Scientist: The target is an HTH asnC-type domain-containing protein from Bacilli: MDTIDRKLLQILHENSRISIVELSQKINLSRPSVKERINKLVEQGVITKFTIQVSMQKIEESITFFTELSQVTIPVEKTLILLKNNPYVNEVHIVSGDVNYLVKATVTSTTEMKELLAKWMQFANVKTSIVLESPVENQLHLDREY

The starting minibinder is: GSRRRERKLRILERALEILYDYVKSKPAQGKPIRAQVSLIRNSDDPDDMSVFVTLTNEKGNSVVIELPDDGFEESVKKAIDKLLEAN

All structures and binding effects here are computed, not measured.

Predict the outcome of L16Y/Q36Y on complex formation with the target.

Colleague: Complex formation is predicted to be strongly disfavoured. The binder's helical L16 nestles against target T110, M113 and K114, while its Q36, on the first strand, touches target K127 and hydrogen-bonds to S129. With both tyrosines, no reliable binding arrangement emerges. A ring may be too bulky at 16, but either mutation could be responsible.

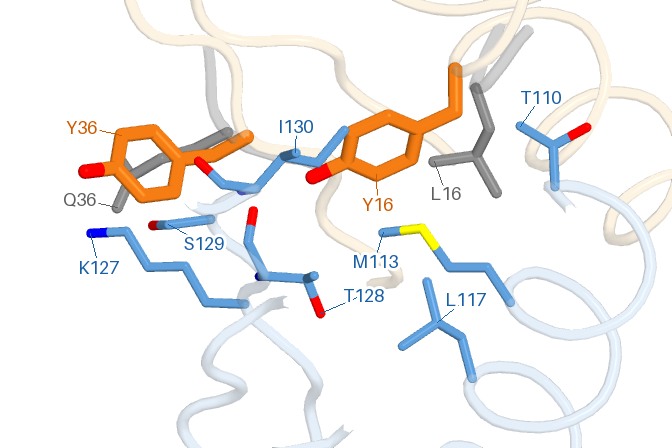
L16Y/Q36Y laid onto the earlier pose, with old side chains gray, new ones orange, and target residues, including T110, M113 and K127, blue. Dashes in these pictures mark polar contacts in a single prediction; only those that persist from model to model count as bonds in the text.

Scientist: Briefly: L9Q/V37Q and binding?

Colleague: It is predicted to impair it severely. Binder L9, on the helix, leans on target K114 and A118, which glutamine only grazes. Binder E13 also loses its salt bridge to K114. On the strand, Q37 keeps the backbone hydrogen bond to target T128, but glutamine suits a sheet less well than valine, which may contribute.

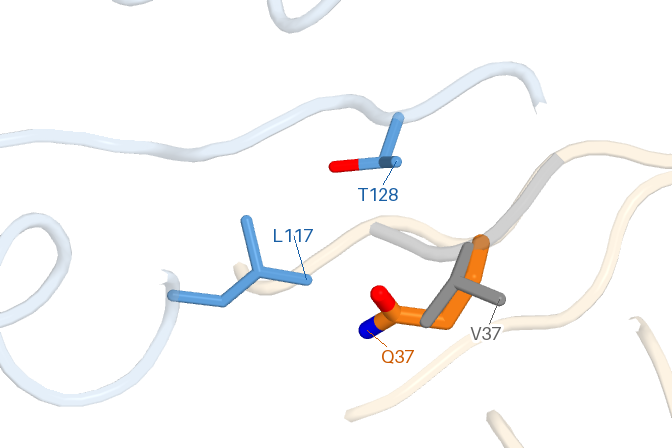
V37Q with target L117 and T128.

Scientist: Predict the direction in which V23I/K31R shifts affinity.

Colleague: Neither direction; affinity is likely unchanged. Binder V23 touches target L132, and the larger isoleucine also reaches I130. In the binder's loop, arginine lies against L132 as lysine does. These conservative swaps bring no evident gain, so the starting design remains the running best.

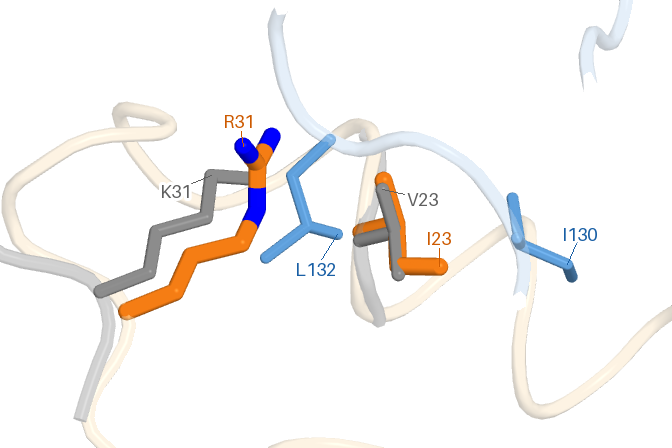
V23I/K31R with target I130 and L132.

Scientist: Does E13Y/K31E bind more tightly or more loosely than the running best?

Colleague: Far more loosely, by prediction. The binder's helical E13 hydrogen-bonds to target T111 and pairs with K114, and its K31 touches target L132. The variant finds no dependable placement. Tyrosine plausibly disrupts the polar fit at 13, although the charge reversal at 31 could also matter.

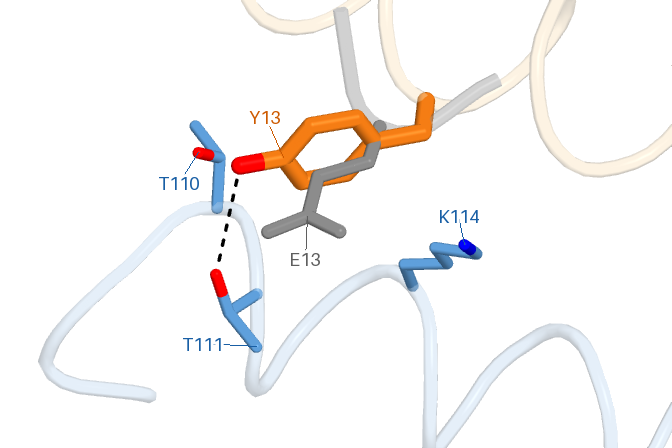
E13Y with target T110, T111 and K114.

Scientist: What does E17K/Q36E do to complex formation?

Colleague: It is predicted to leave it about the same. Binder position 17 rests against target T110 with either charge. Binder E36 stays beside target K127, a reasonable neighbour for an acid, but gives up the hydrogen bond to S129. That bond seems dispensable, though neither mutation is kept at this step.

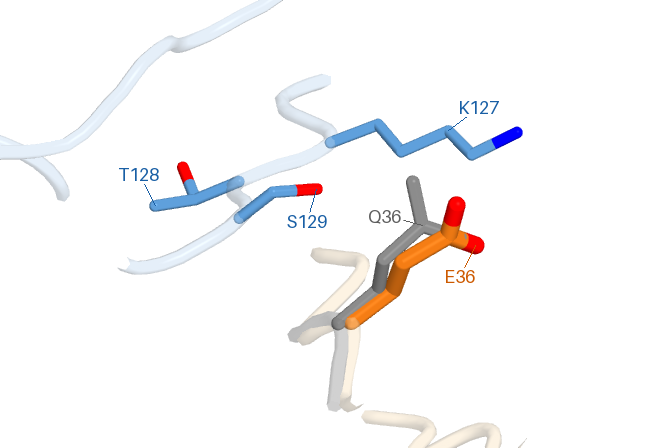
Q36E with target K127, T128 and S129.

Scientist: And the effect of L16V/Y20K on binding?

Colleague: A large predicted loss. The shorter valine at binder 16 keeps target T110 and M113 but no longer reaches K114. A turn along the helix, Y20 touches target I63 and hydrogen-bonds to the backbone of S62; lysine touches I63 and T110 but lacks that bond. Both mutations remove nonpolar bulk, which probably loosens the helix's fit.

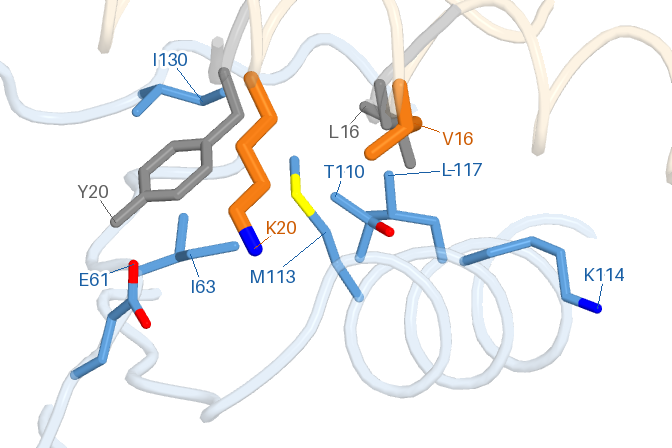
L16V/Y20K with target I63, T110, M113 and K114.

Scientist: Which way does R5M/L16A shift affinity?

Colleague: Downward; affinity likely drops sharply. Near the start of the binder's helix, methionine meets target M121, which R5 only brushes. Alanine at 16, however, retains just T110, losing target M113 and K114. New contacts elsewhere do not compensate. With tyrosine and valine also appearing in much weaker designs, I infer that leucine's size suits this spot, though it is never changed alone.

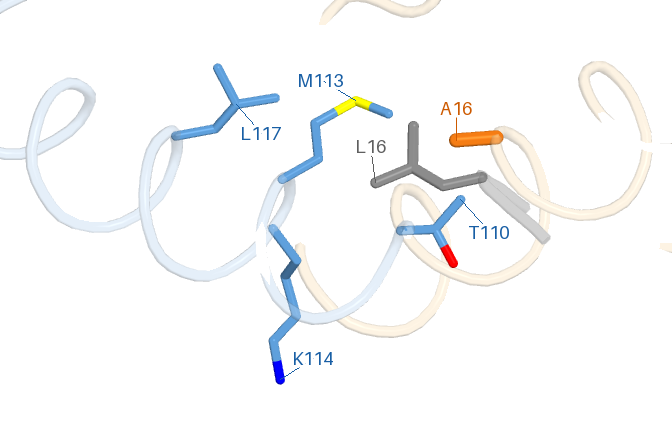
L16A with target T110, M113, K114 and L117.

Scientist: Is A28V/S38D a tighter or looser binder than the running best?

Colleague: Looser, in the prediction. The binder's helical A28 touches target E133, whereas valine makes no lasting contact. On the strand, aspartate at 38 meets target K127 more fully than serine does, but binder Q36 loses its bond to S129. Aspartate is a poor strand former, which might offset an attractive charge pairing.

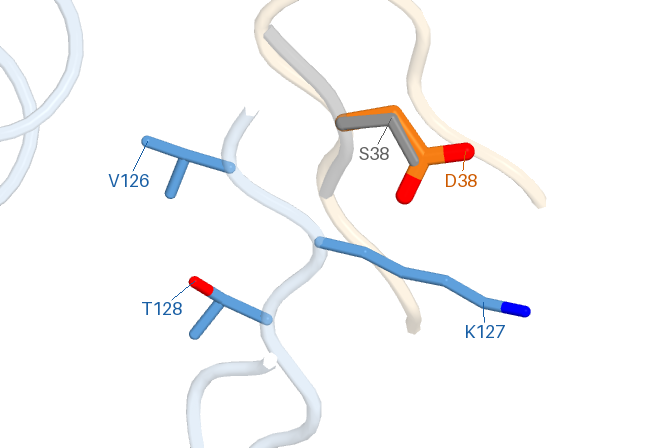
S38D with target V126, K127 and T128.

Scientist: Predict how V23L/Q36E affects complex formation.

Colleague: Complex formation is predicted to be favoured, and this becomes the running best. Binder L23 touches target L132, as valine does, and E36 lies against target K127 without the S129 bond. Binder K31 leaves L132. The contacts do not explain the gain. Leucine's preference for helices and an acid near a lysine may both help, although Q36E brings no benefit when paired with E17K.

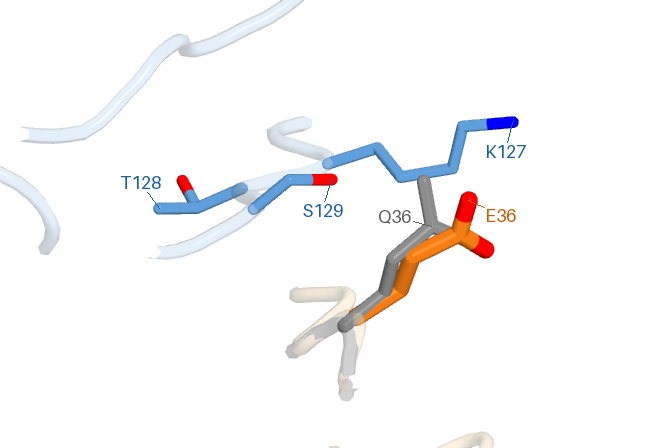
Q36E with target K127, T128 and S129.

Scientist: Briefly: L12D/R41N and binding?

Colleague: It is expected to impair it greatly, with no convincing complex forming. The binder's helical L12 lies against target K114. Its R41, on the strand, hydrogen-bonds to the backbone of target M121 and Q122, touches M121 and A124, and bonds through its own backbone to N125. Asparagine is probably too short for that role, and aspartate puts charge in a nonpolar position.

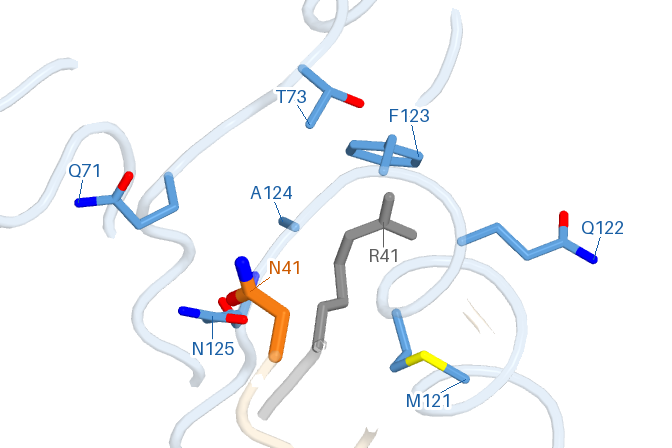
R41N laid onto the earlier pose, with target M121, Q122, A124 and N125.

Scientist: In which direction does E17K/P27Y move affinity?

Colleague: Upward; affinity likely rises, and both mutations join the running best. Binder P27 has no persistent target contact, but tyrosine lies against target L132 and E133 and hydrogen-bonds to E133, while binder L23 leaves L132. Removing proline may also steady the helix. K17 simply keeps the contact with target T110, so tyrosine is the likelier contributor, though it is not tested separately.

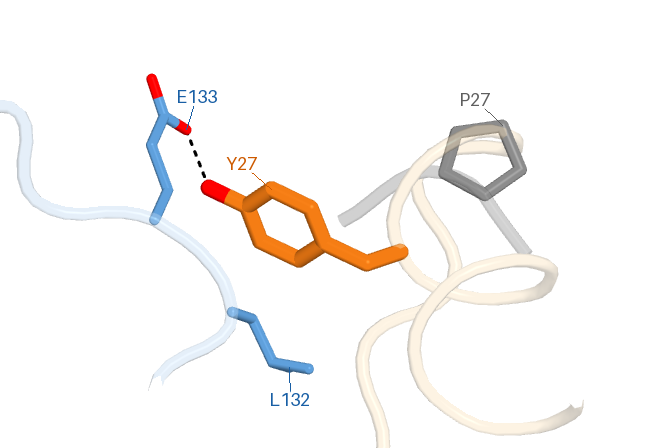
P27Y with target L132 and E133.

Scientist: Does L9Y/F52Y bind more tightly or more loosely than the running best?

Colleague: Neither; it is predicted to bind about as well and is not kept. Binder L9 now touches only target A118, and tyrosine adds K114, while binder R5 loses a hydrogen bond to A118's backbone. Position 52, on the binder's second strand, stays clear of the target either way. There seems to be room for a ring at 9, but little reward.

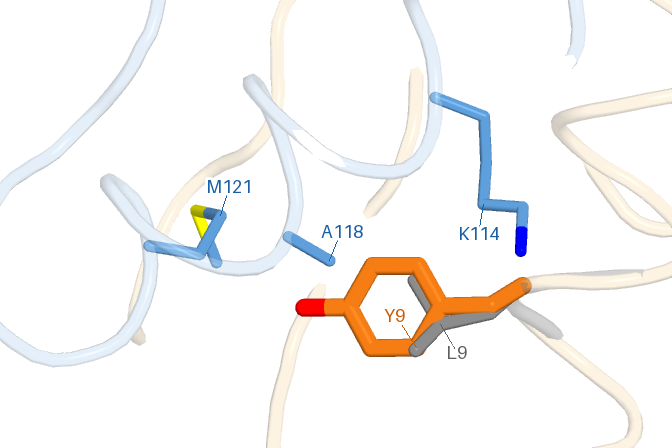
L9Y with target K114, A118 and M121.

Scientist: What is the outcome of R3E/M49I for complex formation?

Colleague: It is predicted to be essentially unaffected, so the running best stands. Binder position 3 does not engage the target with either charge. On the second strand, isoleucine at 49 covers target M121 as methionine does, suggesting that either hydrophobic side chain serves.

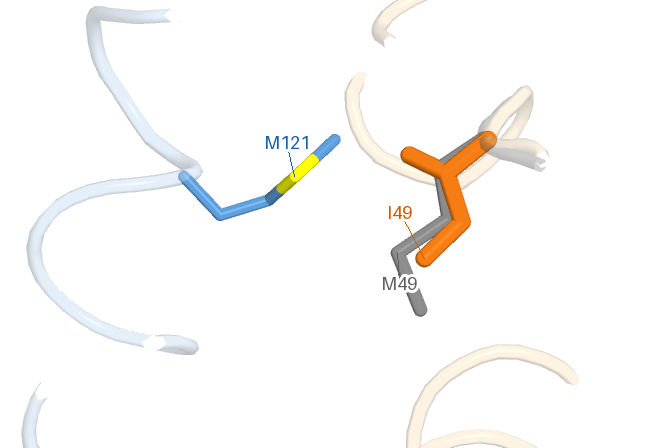
M49I with target M121.

Scientist: How about L39F/R41Y and binding?

Colleague: It impairs predicted binding badly. Phenylalanine at binder 39 preserves leucine's contacts with target L117 and M121 and the backbone bond to V126, and adds contact with V126. Tyrosine at 41, though, merely skims target N125, losing all of arginine's hydrogen bonds, and binder I40 lets go of N125. That points to R41, consistent with the asparagine variant, although crowding by phenylalanine remains possible.

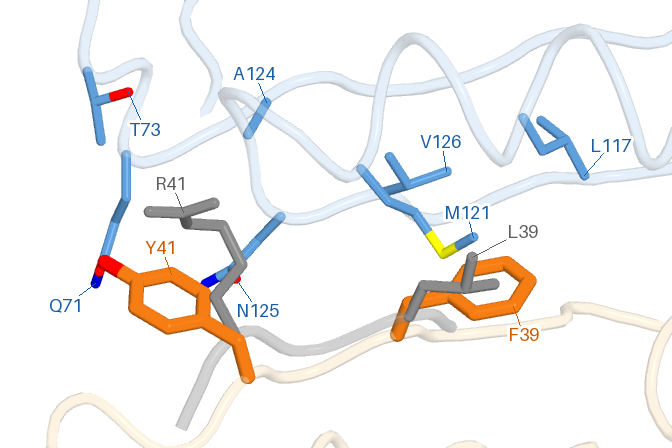
L39F/R41Y with target L117, M121, N125 and V126.

Scientist: Predict the direction of the affinity shift for E13K/K24E.

Colleague: Downward; affinity likely falls steeply. Lysine at binder 13 still touches target T111 and K114, but loses the hydrogen bond and salt bridge, and sets positive charge beside positive charge. Further along the helix, K24 bonds to the backbone of target L132, whereas glutamate makes no stable contact. Either reversal could be costly.

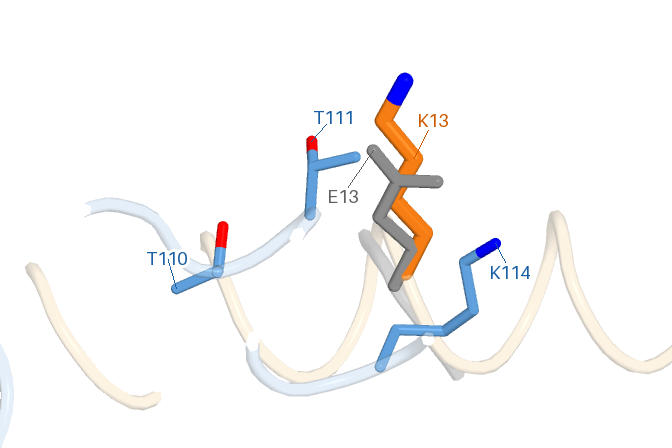
E13K with target T110, T111 and K114.

Scientist: Is R5I/K17F tighter or looser than the running best?

Colleague: Neither; modelled binding is similar, and the mutations are set aside. Binder position 5 trades a hydrogen bond to target A118's backbone for nonpolar contact with M121. Phenylalanine at 17 rests on target T110, as lysine and glutamate do, so that position appears undemanding.

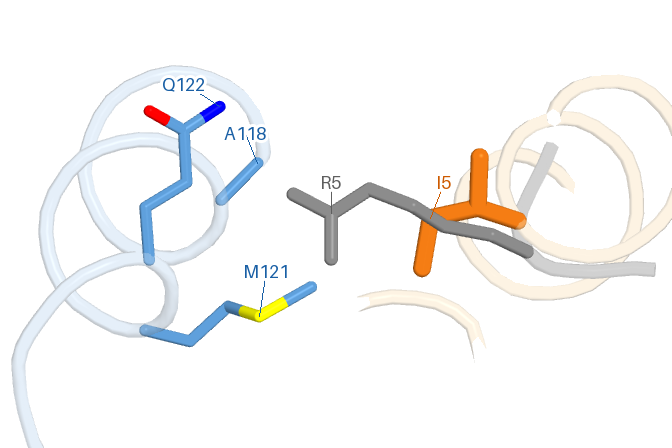
R5I with target A118, M121 and Q122.

Scientist: Predict the effect of R3E/L9E on complex formation.

Colleague: It is predicted to change little, leaving the running best in place. Binder E3 stays off the target. E9 keeps the contact with target A118 and forms a salt bridge with K114, while binder E13 loses its own, so the acids may be substituting for each other. Since 9 tolerates glutamate and tyrosine, V37Q looks the likelier cause of the predicted loss with L9Q/V37Q.

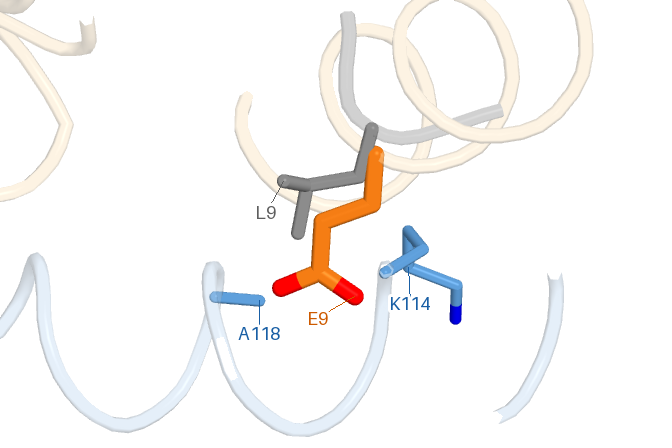
L9E with target K114 and A118.

Scientist: Which design is best overall?

Colleague: The one carrying E17K/V23L/P27Y/Q36E, which is predicted to bind better than the start, with a confidently modelled interface: GSRRRERKLRILERALKILYDYLKSKYAQGKPIRAEVSLIRNSDDPDDMSVFVTLTNEKGNSVVIELPDDGFEESVKKAIDKLLEAN

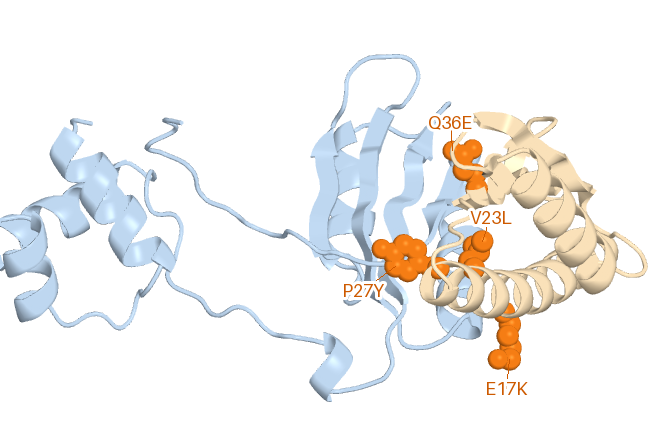
The final complex, with the target pale blue, the binder pale orange and side chains that differ from the start as orange spheres.

Scientist: So what does this target want from a binder?

Colleague: The predictions favour a helix and a strand working together, though paired mutations make each position's role an inference. On the binder's helix, they favour leucine at 12 and 16, against target K114 and, for 16, T110 and M113. They also favour an acid at 13 beside target T111 and K114, an aromatic at 20 against I63 and I130, lysine at 24 reaching L132's backbone, and tyrosine at 27 against L132 and E133.

On the binder's strand, V37 and L39 pair with the backbone of target T128 and V126, L39 covers L117 and M121, and R41 reaches the backbone of M121 and Q122. Glutamate suits binder 36 beside target K127, and a hydrophobic residue suits 49 over M121. Binder positions 3, 5, 9 and 17 look permissive.

The predictions argue against shrinking or enlarging L16, replacing R41, reversing the charges at 13 and 24, placing aspartate at 12, and putting weaker strand formers at 37 or 38.